The starting design is a nanobody, a single antibody domain that reaches its target mainly through three loops, CDR1, CDR2 and CDR3. The target is a putative pterin-4-alpha-carbinolamine dehydratase from Bacteria, an enzyme family that helps recycle the pterin cofactor; the sequence shown may be one domain of a longer protein.

Target sequence: MSKLSESEVAELLTALTDWELDPESGAIVRHLEFPTFADAIQFVNRVAQDADDHDHHPDIDIRYRRLKVALISHDVGGLTKRDSRMARLIDEQVRRSGM

Starting nanobody sequence: QVQLVESGGGLVQAGGSLRLSCAASGYTFSIASNGWYRQAPGKERELVAGINLKRDTSYYADSVKGRFTISRDNAKNTVYLQMNSLKPEDTAVYYCAAWLVDNQDEPYWGQGTQVTVSS

Backbone model:
Amino acid sequence: MSKLSESEVAELLTALTDWELDPESGAIVRHLEFPTFADAIQFVNRVAQDADDHDHHPDIDIRYRRLKVALISHDVGGLTKRDSRMARLIDEQVRRSGM
Amino acid sequence: QVQLVESGGGLVQAGGSLRLSCAASGYTFSIASNGWYRQAPGKERELVAGINLKRDTSYYADSVKGRFTISRDNAKNTVYLQMNSLKPEDTAVYYCAAWLVDNQDEPYWGQGTQVTVSS
């Protein structure tokens, strides 16, 4: 899986409207907030299943009912199509959560 | 049906300016991201400018930074590319693109408009 070019990263960020580039890490990041802690954990569990199914796992920071979800392909030191695929799956889980 | 219609291209002298417009229809404009691509003869199509609706952020290729500005007018369902200080190297067909919610990786494309910059 090859590292995305600068142009491909720009396309990805333009298309994935809820994700932003973290210039320090090179990851794409989405911030989420849920009505309750239990809702946040339930969402994390659904994402975990998708991540295992596709063998690509986000970094997830959980602060009560707030999440920071980050995607990067550490093996190539940048973003790949695995990251964009996983971001779309996470976006679908957000839609399924009624948000 | 989704339609993107570009206009504003033409022949212009080096150092001049053009404003490209892209009229959008057939989808909810306010929830889509947009971009402008260009393709010169014998070259690969490249993203020139993109605008992320939700973040209100813009991307520019290094070759056009400081000279081109992408913008949107939600009331007119129109995307613009203001091109200043044009160079012969900017000669290309320019395409409007739109990414919709639930769209796959491929955007919707316009038909393209020719920009020719003479020296």

How does this nanobody sit on the enzyme? At the outset, that question has no dependable answer: the model finds no placement it trusts, so no starting contact can be described. Both the structures and the binding outcomes in these notes are computed predictions; nothing here has been measured at the bench. Residues are counted straight along each chain, so the nanobody numbers will not match the usual antibody schemes.

Each trial applies its edits to the running best, the most favorable design so far. If the prediction improves, all of that trial's edits are kept; otherwise all are dropped. Before reading on in each trial, try to guess the result from the heading.

## Trial 1: S33K/Y59Q

I'd call S33K/Y59Q a predicted loser for binding the target. The edits put a long, positively charged Lys in CDR1 in place of a small Ser, and a polar Gln in CDR2 in place of an aromatic Tyr. Neither the old design nor the new one has a trustworthy placement, so the contacts cannot explain the drop. The starting design remains the running best, with Ser33 and Tyr59 intact.

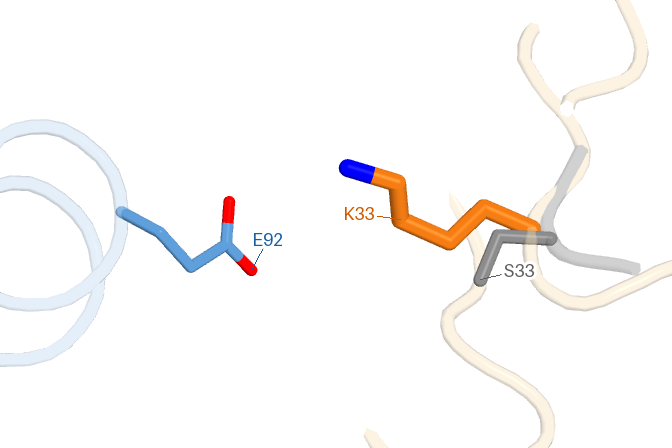
Close-up of S33K, with the old Ser side chain in gray, the new Lys in orange and the target's Glu92 in blue; the old binder is laid onto the new pose. Dashes in these pictures mark polar contacts in a single prediction; the text counts only contacts that most of the models share.

## Trial 2: S33A/D105Y

Here S33A/D105Y is examined. Binding to the target is predicted to be enhanced by it. The nanobody now has a placement that can be read. Ala33 in CDR1 lies against the target's Thr14, while Tyr105 in CDR3 rests on the target's Arg88 and hydrogen-bonds to its Arg95. A likely reason is that swapping a negative Asp for a broad aromatic ring gives CDR3 more surface to lay over these arginines. The two edits arrive together, so their shares cannot be separated. Both are carried forward.

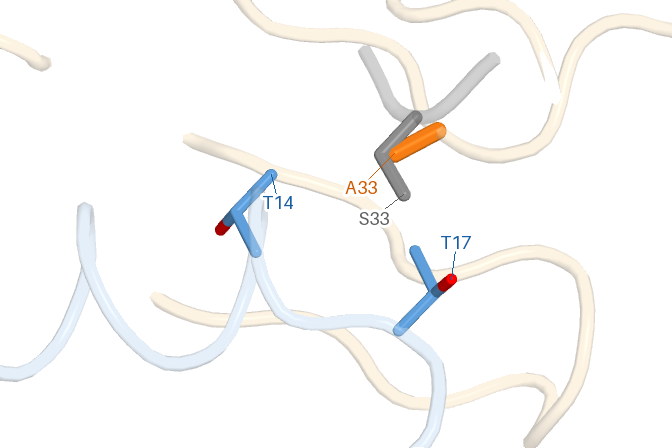
Close-up of S33A, showing the side chain before and after the edit beside the target's Thr14 and Thr17.

## Trial 3: G50N/Y59W

With G50N/Y59W applied, binding to the target is presumably reduced. Both positions are in CDR2. In the running best, Gly50 only grazes the target's Thr14, and Tyr59 lies across Ala10, Leu13 and Thr14. Asn50 actually gains contacts: it hydrogen-bonds to Thr14 and to the backbone of Ala10. Trp59, however, sits on Ser7 and Ala10 instead, leaving Leu13 and Thr14. Elsewhere, Tyr105 gains Asp91, but Ala33 loses Thr14, the backbone of Leu47 loses its hydrogen bond to Ser7, and Asp62 leaves Glu6. The larger side chains may shift the nanobody enough to cost more than they add. Gly50 and Tyr59 stay.

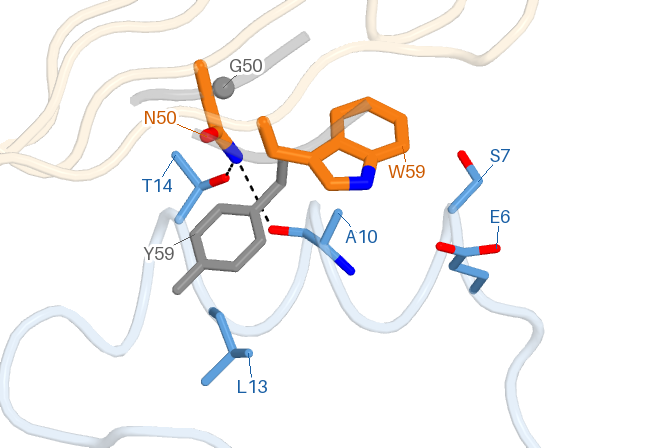
Close-up of G50N and Y59W, with the target's Glu6, Ser7, Ala10, Leu13 and Thr14 drawn.

## Trial 4: K54L/Y105S

Under K54L/Y105S, the predicted affinity of this binder moves downward. In the running best, Lys54 in CDR2 forms a salt bridge with the target's Asp18, and Tyr105 contacts Arg88 and Arg95. Leu has no charge to offer Asp18, and Ser is much smaller than Tyr, so weaker contact at both sites is the probable cause. The edited complex has no reliable placement, which leaves its new contacts unknown and the two losses unseparated. Lys54 and Tyr105 stay.

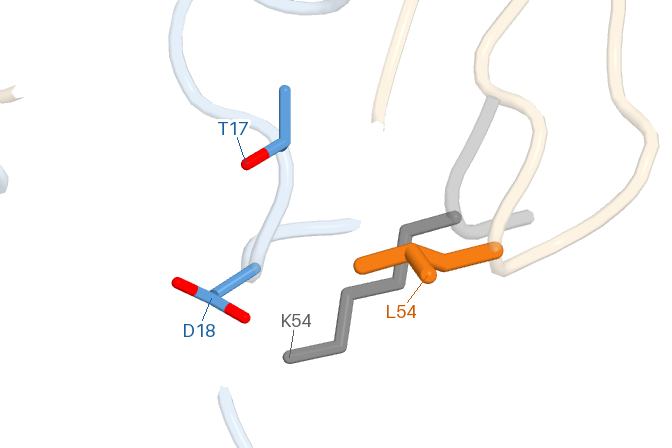
Close-up of K54L, with the target's Thr17 and Asp18 drawn.

## Trial 5: G50H/Q104A

I'd call G50H/Q104A a clear loser, by prediction, for binding the target; the fall is large. His50 puts a ring where Gly50 has no side chain. In CDR3, Gln104 hydrogen-bonds to the target's Arg88 through its backbone, and Ala also has a backbone that could do this, so losing the Gln side chain does not obviously account for the fall. The model cannot settle the edited complex, and the contacts do not say which edit matters. Both are dropped.

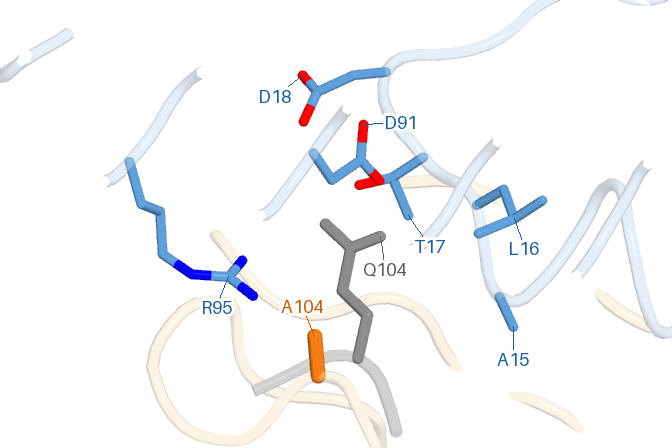
Close-up of Q104A, the variant laid onto the earlier design's pose, with the target's Ala15, Leu16, Thr17, Asp18, Asp91 and Arg95 drawn.

## Trial 6: N34A/K54Y/W99V

Here N34A/K54Y/W99V is examined. Binding to the target is predicted to be greatly diminished by it. Before the edits, Asn34 in CDR1 brushes the target's Thr14, Lys54 pairs with Asp18, and Trp99 in CDR3 covers Thr14 and Ala15. The replacements shorten one side chain, remove a positive charge and trade a large aromatic for a small aliphatic. Loss of charge and surface together plausibly explains the size of the drop, though the three edits cannot be ranked and the new placement is unreliable. The running best keeps Asn34, Lys54 and Trp99.

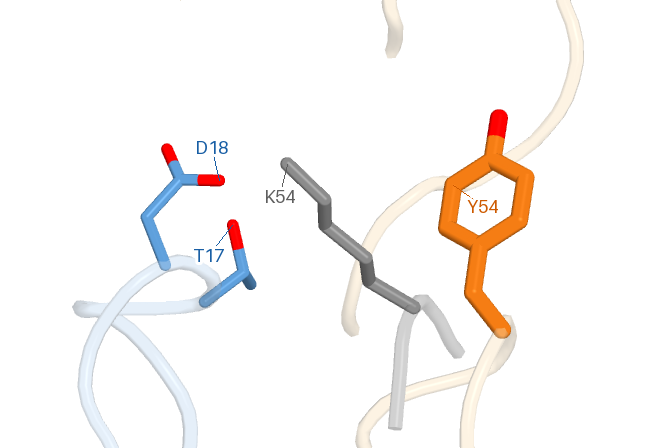
Close-up of K54Y, the variant laid onto the earlier design's pose, with the target's Thr17 and Asp18 drawn.

## Trial 7: N103Y/E106T

With N103Y/E106T applied, binding to the target is presumably enhanced. Both edits are in CDR3, at positions that have no lasting contact in the running best. Tyr103 does little more than skim the target's Arg95, and Thr106 still reaches nothing. The visible gain is next door: Tyr105 now also covers Leu16 and hydrogen-bonds to Asp91. Perhaps the edits help indirectly, by favoring a loop arrangement that suits Tyr105, but neither can be credited alone. Both are carried forward.

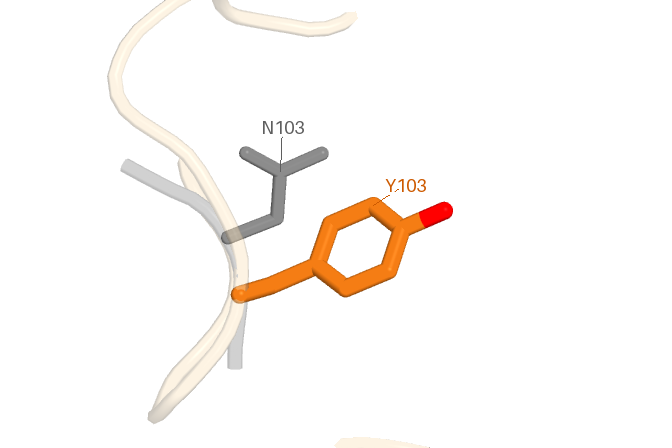
Close-up of N103Y, with the old Asn and new Tyr side chains shown and no target residue close enough to be drawn.

## Trial 8: N34D/D102H

Under N34D/D102H, the predicted affinity of this binder moves sharply downward. Asn34 touches the target's Thr14 only lightly, and Asp102 in CDR3 has an equally light contact with Arg95. N34D adds a negative charge in CDR1; D102H removes one that sits near a positive arginine. The second change may weaken a favorable attraction, but such slight contacts do not really explain so large a fall, and the edited complex has no dependable placement. Asn34 and Asp102 are retained.

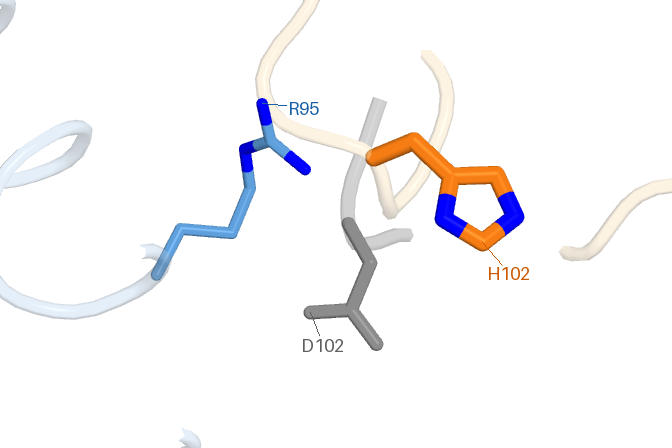
Close-up of D102H, with the target's Arg95 drawn.

## Trial 9: G50W/R55N

I'd call G50W/R55N a heavy predicted loser for binding the target. Gly50 offers only a marginal touch on Thr14, whereas Arg55, also in CDR2, hydrogen-bonds to the backbone of the target's Asp18 and forms a salt bridge with Glu20. Asn is shorter and uncharged, so it cannot replace that salt bridge. Trp50, meanwhile, brings the bulkiest natural side chain to a position that had none. Either could contribute, and with no trusted placement the trial cannot separate them. Gly50 and Arg55 stay for now.

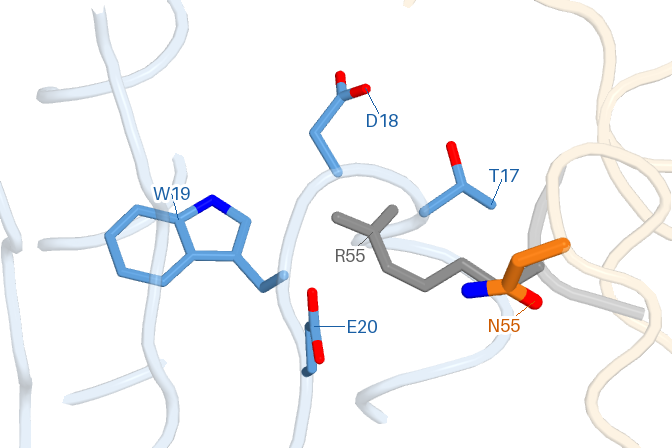
Close-up of R55N, with the target's Thr17, Asp18, Trp19 and Glu20 drawn.

## Trial 10: G50L/N52G/Y105Q

Here G50L/N52G/Y105Q is examined. Binding to the target is predicted to be strongly diminished by it. Asn52 in CDR2 lies on the target's Thr17 and hydrogen-bonds to its backbone; Gly has no side chain with which to do either. Tyr105 covers Leu16, Arg88 and Asp91, and Gln lacks its aromatic ring. Losing these two side chains is a reasonable explanation, although Leu50 may add to the damage. The model gives no firm placement for the result. None of the three edits is kept.

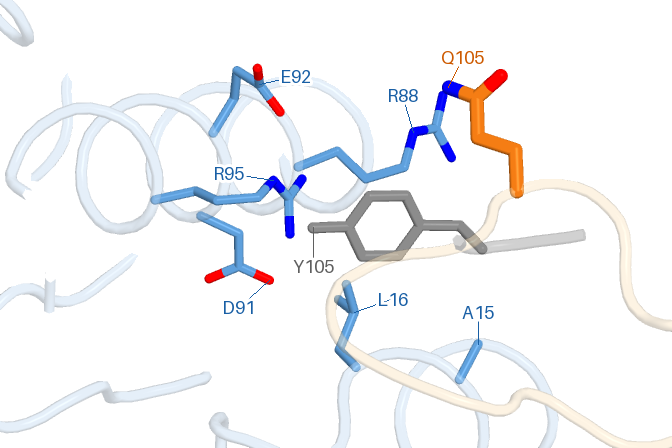
Close-up of Y105Q, the variant laid onto the earlier design's pose, with the target's Ala15, Leu16, Arg88, Asp91, Glu92 and Arg95 drawn.

## Trial 11: G50E/Y59N

With G50E/Y59N applied, binding to the target is presumably much reduced. Glu50 introduces both length and negative charge beside Thr14. Asn59 is smaller than the Tyr that spans Ala10, Leu13 and Thr14, and it has no ring. Lost aromatic surface is one likely contributor, but the edited complex cannot be placed with confidence, so the effect of Glu50 stays open. The running best is unchanged.

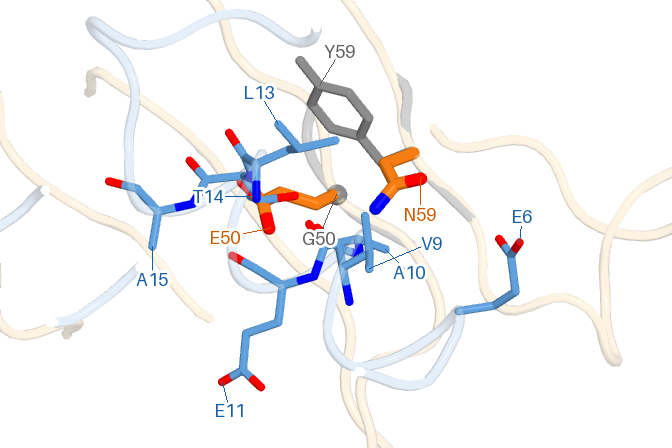
Close-up of G50E and Y59N, the variant laid onto the earlier design's pose, with the target's Glu6, Val9, Ala10, Glu11, Leu13, Thr14 and Ala15 drawn.

## Trial 12: Y59N/Y105F

Under Y59N/Y105F, the predicted affinity of this binder moves downward. This time the new contacts can be read. Asn59 keeps Ala10 and Leu13 and hydrogen-bonds to Thr14. Phe105 keeps Leu16 and Arg88 but loses Asp91, including the hydrogen bond. Arg55 gains a hydrogen bond to the backbone of Trp19, which does not rescue the design. Phe is Tyr without the hydroxyl, so the missing polar group probably accounts for the lost bond to Asp91. How much of the decline belongs to Asn59 is unclear. Both tyrosines stay.

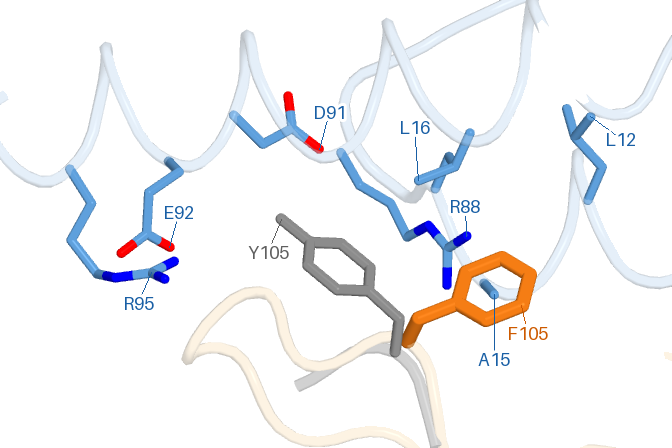
Close-up of Y105F, with the target's Leu12, Ala15, Leu16, Arg88, Asp91, Glu92 and Arg95 drawn.

## Trial 13: I51V/Y59V

I'd call I51V/Y59V a predicted loser for binding the target. Ile51 in CDR2 has a faint contact with Thr14, and Val51 keeps it. Val59 holds on to Ala10 but gives up Leu13 and Thr14. The hydrogen bond from Leu47's backbone to Ser7 disappears too, as does Asp62's contact with Glu6. The smaller, non-aromatic side chain at 59 is the more visible change, though I51V is not tested alone. Ile51 and Tyr59 remain.

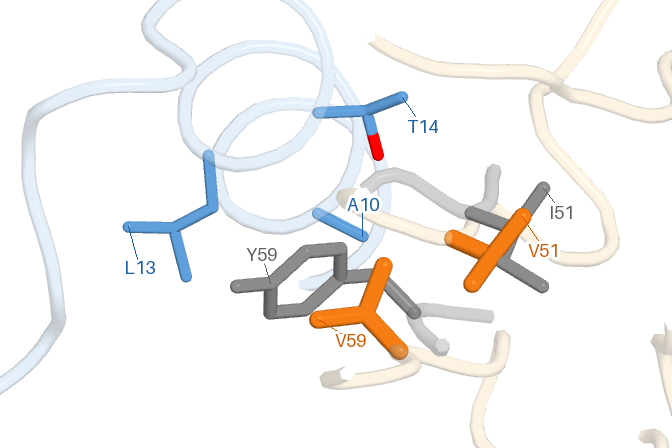
Close-up of I51V and Y59V, with the target's Ala10, Leu13 and Thr14 drawn.

## Trial 14: N34G/Y105I

Here N34G/Y105I is examined. Binding to the target is predicted to be severely diminished by it. Gly34 removes the side chain that lightly meets Thr14. Ile105 is greasy but has neither the ring nor the hydroxyl of the Tyr that engages Leu16, Arg88 and Asp91. Losing that mixed character is a plausible cause; the uncertain placement prevents a firmer account. Asn34 and Tyr105 stay.

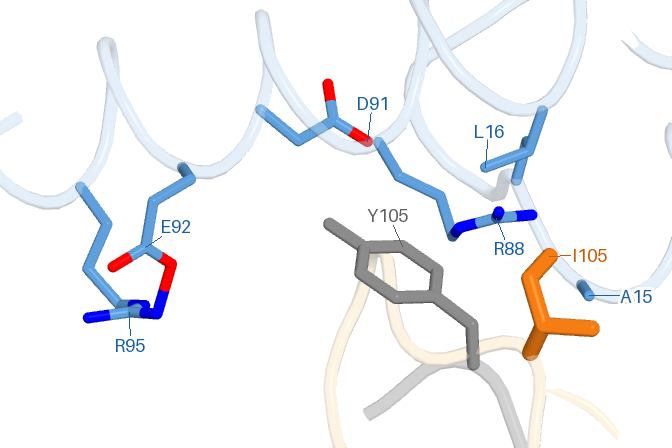
Close-up of Y105I, with the target's Ala15, Leu16, Arg88, Asp91, Glu92 and Arg95 drawn.

## Trial 15: G50A/Y59R

With G50A/Y59R applied, binding to the target is presumably far weaker. Ala50 is the smallest step up from Gly, while Arg59 replaces an aromatic ring with a long, charged chain. A charge is likely a poor substitute for a ring against Ala10 and Leu13, but the model cannot place the edited complex well enough to confirm it. Nor does the trial show that Ala50 is harmless. Both edits are set aside.

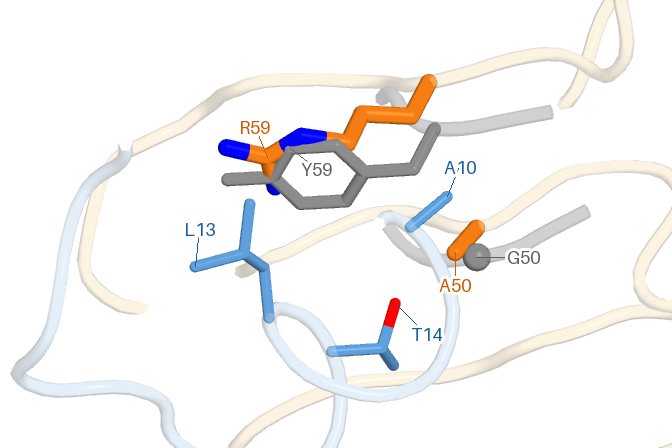
Close-up of G50A and Y59R, with the target's Ala10, Leu13 and Thr14 drawn.

## Trial 16: V101E/Q104T

Under V101E/Q104T, the predicted affinity of this binder moves upward. Both positions are in CDR3, and neither has a lasting contact with the target before or after. The one reported gain is at Tyr103, which now rests properly against the target's Arg95. An indirect effect through the loop is possible, but the contacts do not show how it would work or which edit matters. Glu101 and Thr104 join the running best.

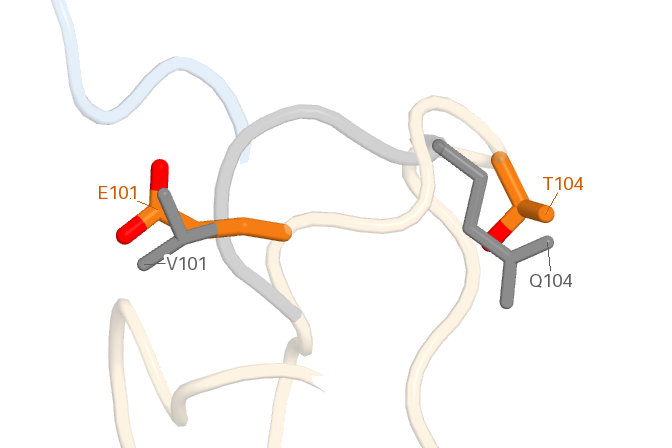
Close-up of V101E and Q104T, with no target residue close enough to be drawn.

## Trial 17: R55F/Y105V

I'd call R55F/Y105V a predicted loser for binding the target, and by a wide margin. Arg55 now hydrogen-bonds to the backbone of Asp18, and Phe has no polar side-chain group to do that. Val105 is much smaller than Tyr and cannot hydrogen-bond to Asp91 through its side chain. Loss of polar contact at both ends of the interface may explain the fall, but the placement is unreliable and the shares are unknown. Arg55 and Tyr105 stay.

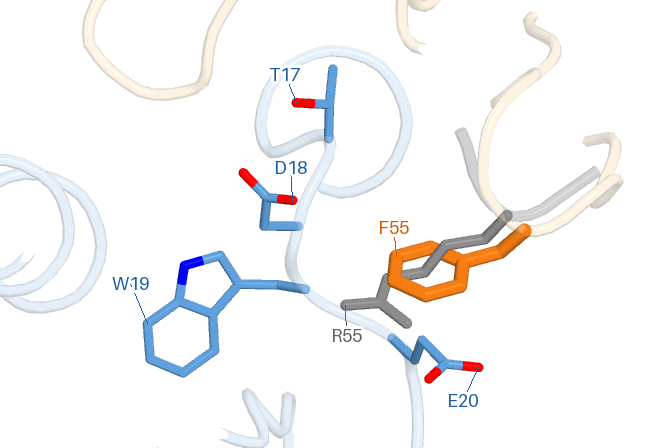
Close-up of R55F, with the target's Thr17, Asp18, Trp19 and Glu20 drawn.

## Trial 18: S30G/R55I/S58A

Here S30G/R55I/S58A is examined. Binding to the target is predicted to be enhanced by it. Ser30 in CDR1 and Ser58 in CDR2 have no lasting target contact, and their replacements have none either. Ile55 gives up Arg's hydrogen bond to the backbone of Asp18 and lies against Glu20 instead. Nearby, Lys54 adds contact with Thr17. The aliphatic side chain may fit well enough here to repay the lost hydrogen bond, but the credit belongs to the set of three. All are carried forward.

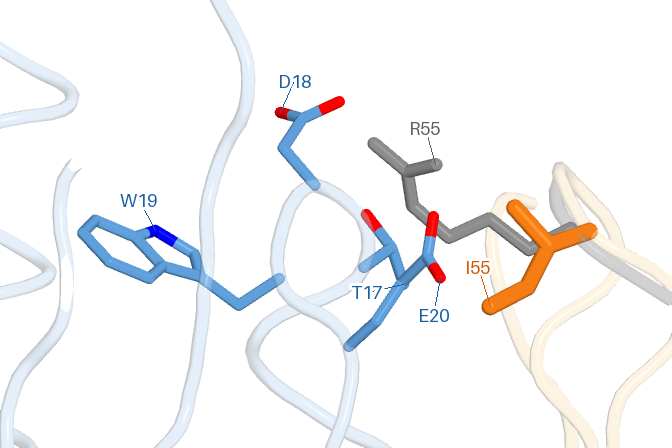
Close-up of R55I, with the target's Thr17, Asp18, Trp19 and Glu20 drawn.

## The overall best and its lessons

The design from Trial 18 is the overall best, predicted to bind far better than the start. It carries S30G, S33A, R55I, S58A, V101E, N103Y, Q104T, D105Y and E106T, and its placement is now confident.

Best nanobody sequence: QVQLVESGGGLVQAGGSLRLSCAASGYTFGIAANGWYRQAPGKERELVAGINLKIDTAYYADSVKGRFTISRDNAKNTVYLQMNSLKPEDTAVYYCAAWLEDYTYTPYWGQGTQVTVSS

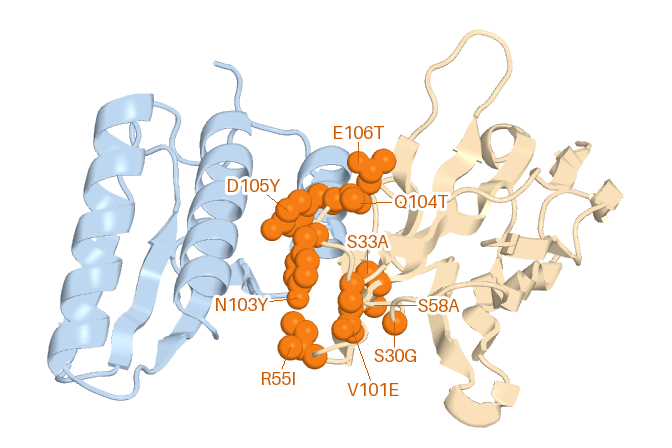
The whole complex, with the target in pale blue, the nanobody in pale orange and the side chains that differ from the start as orange spheres.

What does this target want from a binder? The predictions favor a nanobody that covers the stretch from Glu6 to Glu20 and also reaches Arg88, Asp91 and Arg95.

At position 105, they favor Tyr, which combines a ring over Leu16 and Arg88 with a hydrogen bond to Asp91. Ser, Gln, Phe, Ile and Val all fare worse there, always alongside another edit. Position 59 also favors Tyr, against Ala10, Leu13 and Thr14; Trp, Asn, Val and Arg each belong to losing sets. Trp99 covers Thr14 and Ala15, and its one replacement, Val, comes in a losing trio.

Around Asp18, a positive side chain at 54 looks valuable: Lys54 makes a salt bridge, and Leu and Tyr both appear in losing sets. Asn52 suits Thr17. Position 55 is less settled, since Ile appears in a winning set while Asn and Phe appear in losing ones.

Gly50 is best left alone. Asn, His, Trp, Leu, Glu and Ala all lose there, though never tested singly. Asn34 deserves similar caution. At 33, small Ala sits well against Thr14.

Finally, residues that do not touch the target can still matter. The edits at 101, 104 and 106 come in winning sets without lasting contacts of their own, so their benefit is predicted but unexplained. The advice is to protect the tyrosines, Trp99 and Lys54, avoid adding bulk at 50, and test paired edits singly before trusting any one of them.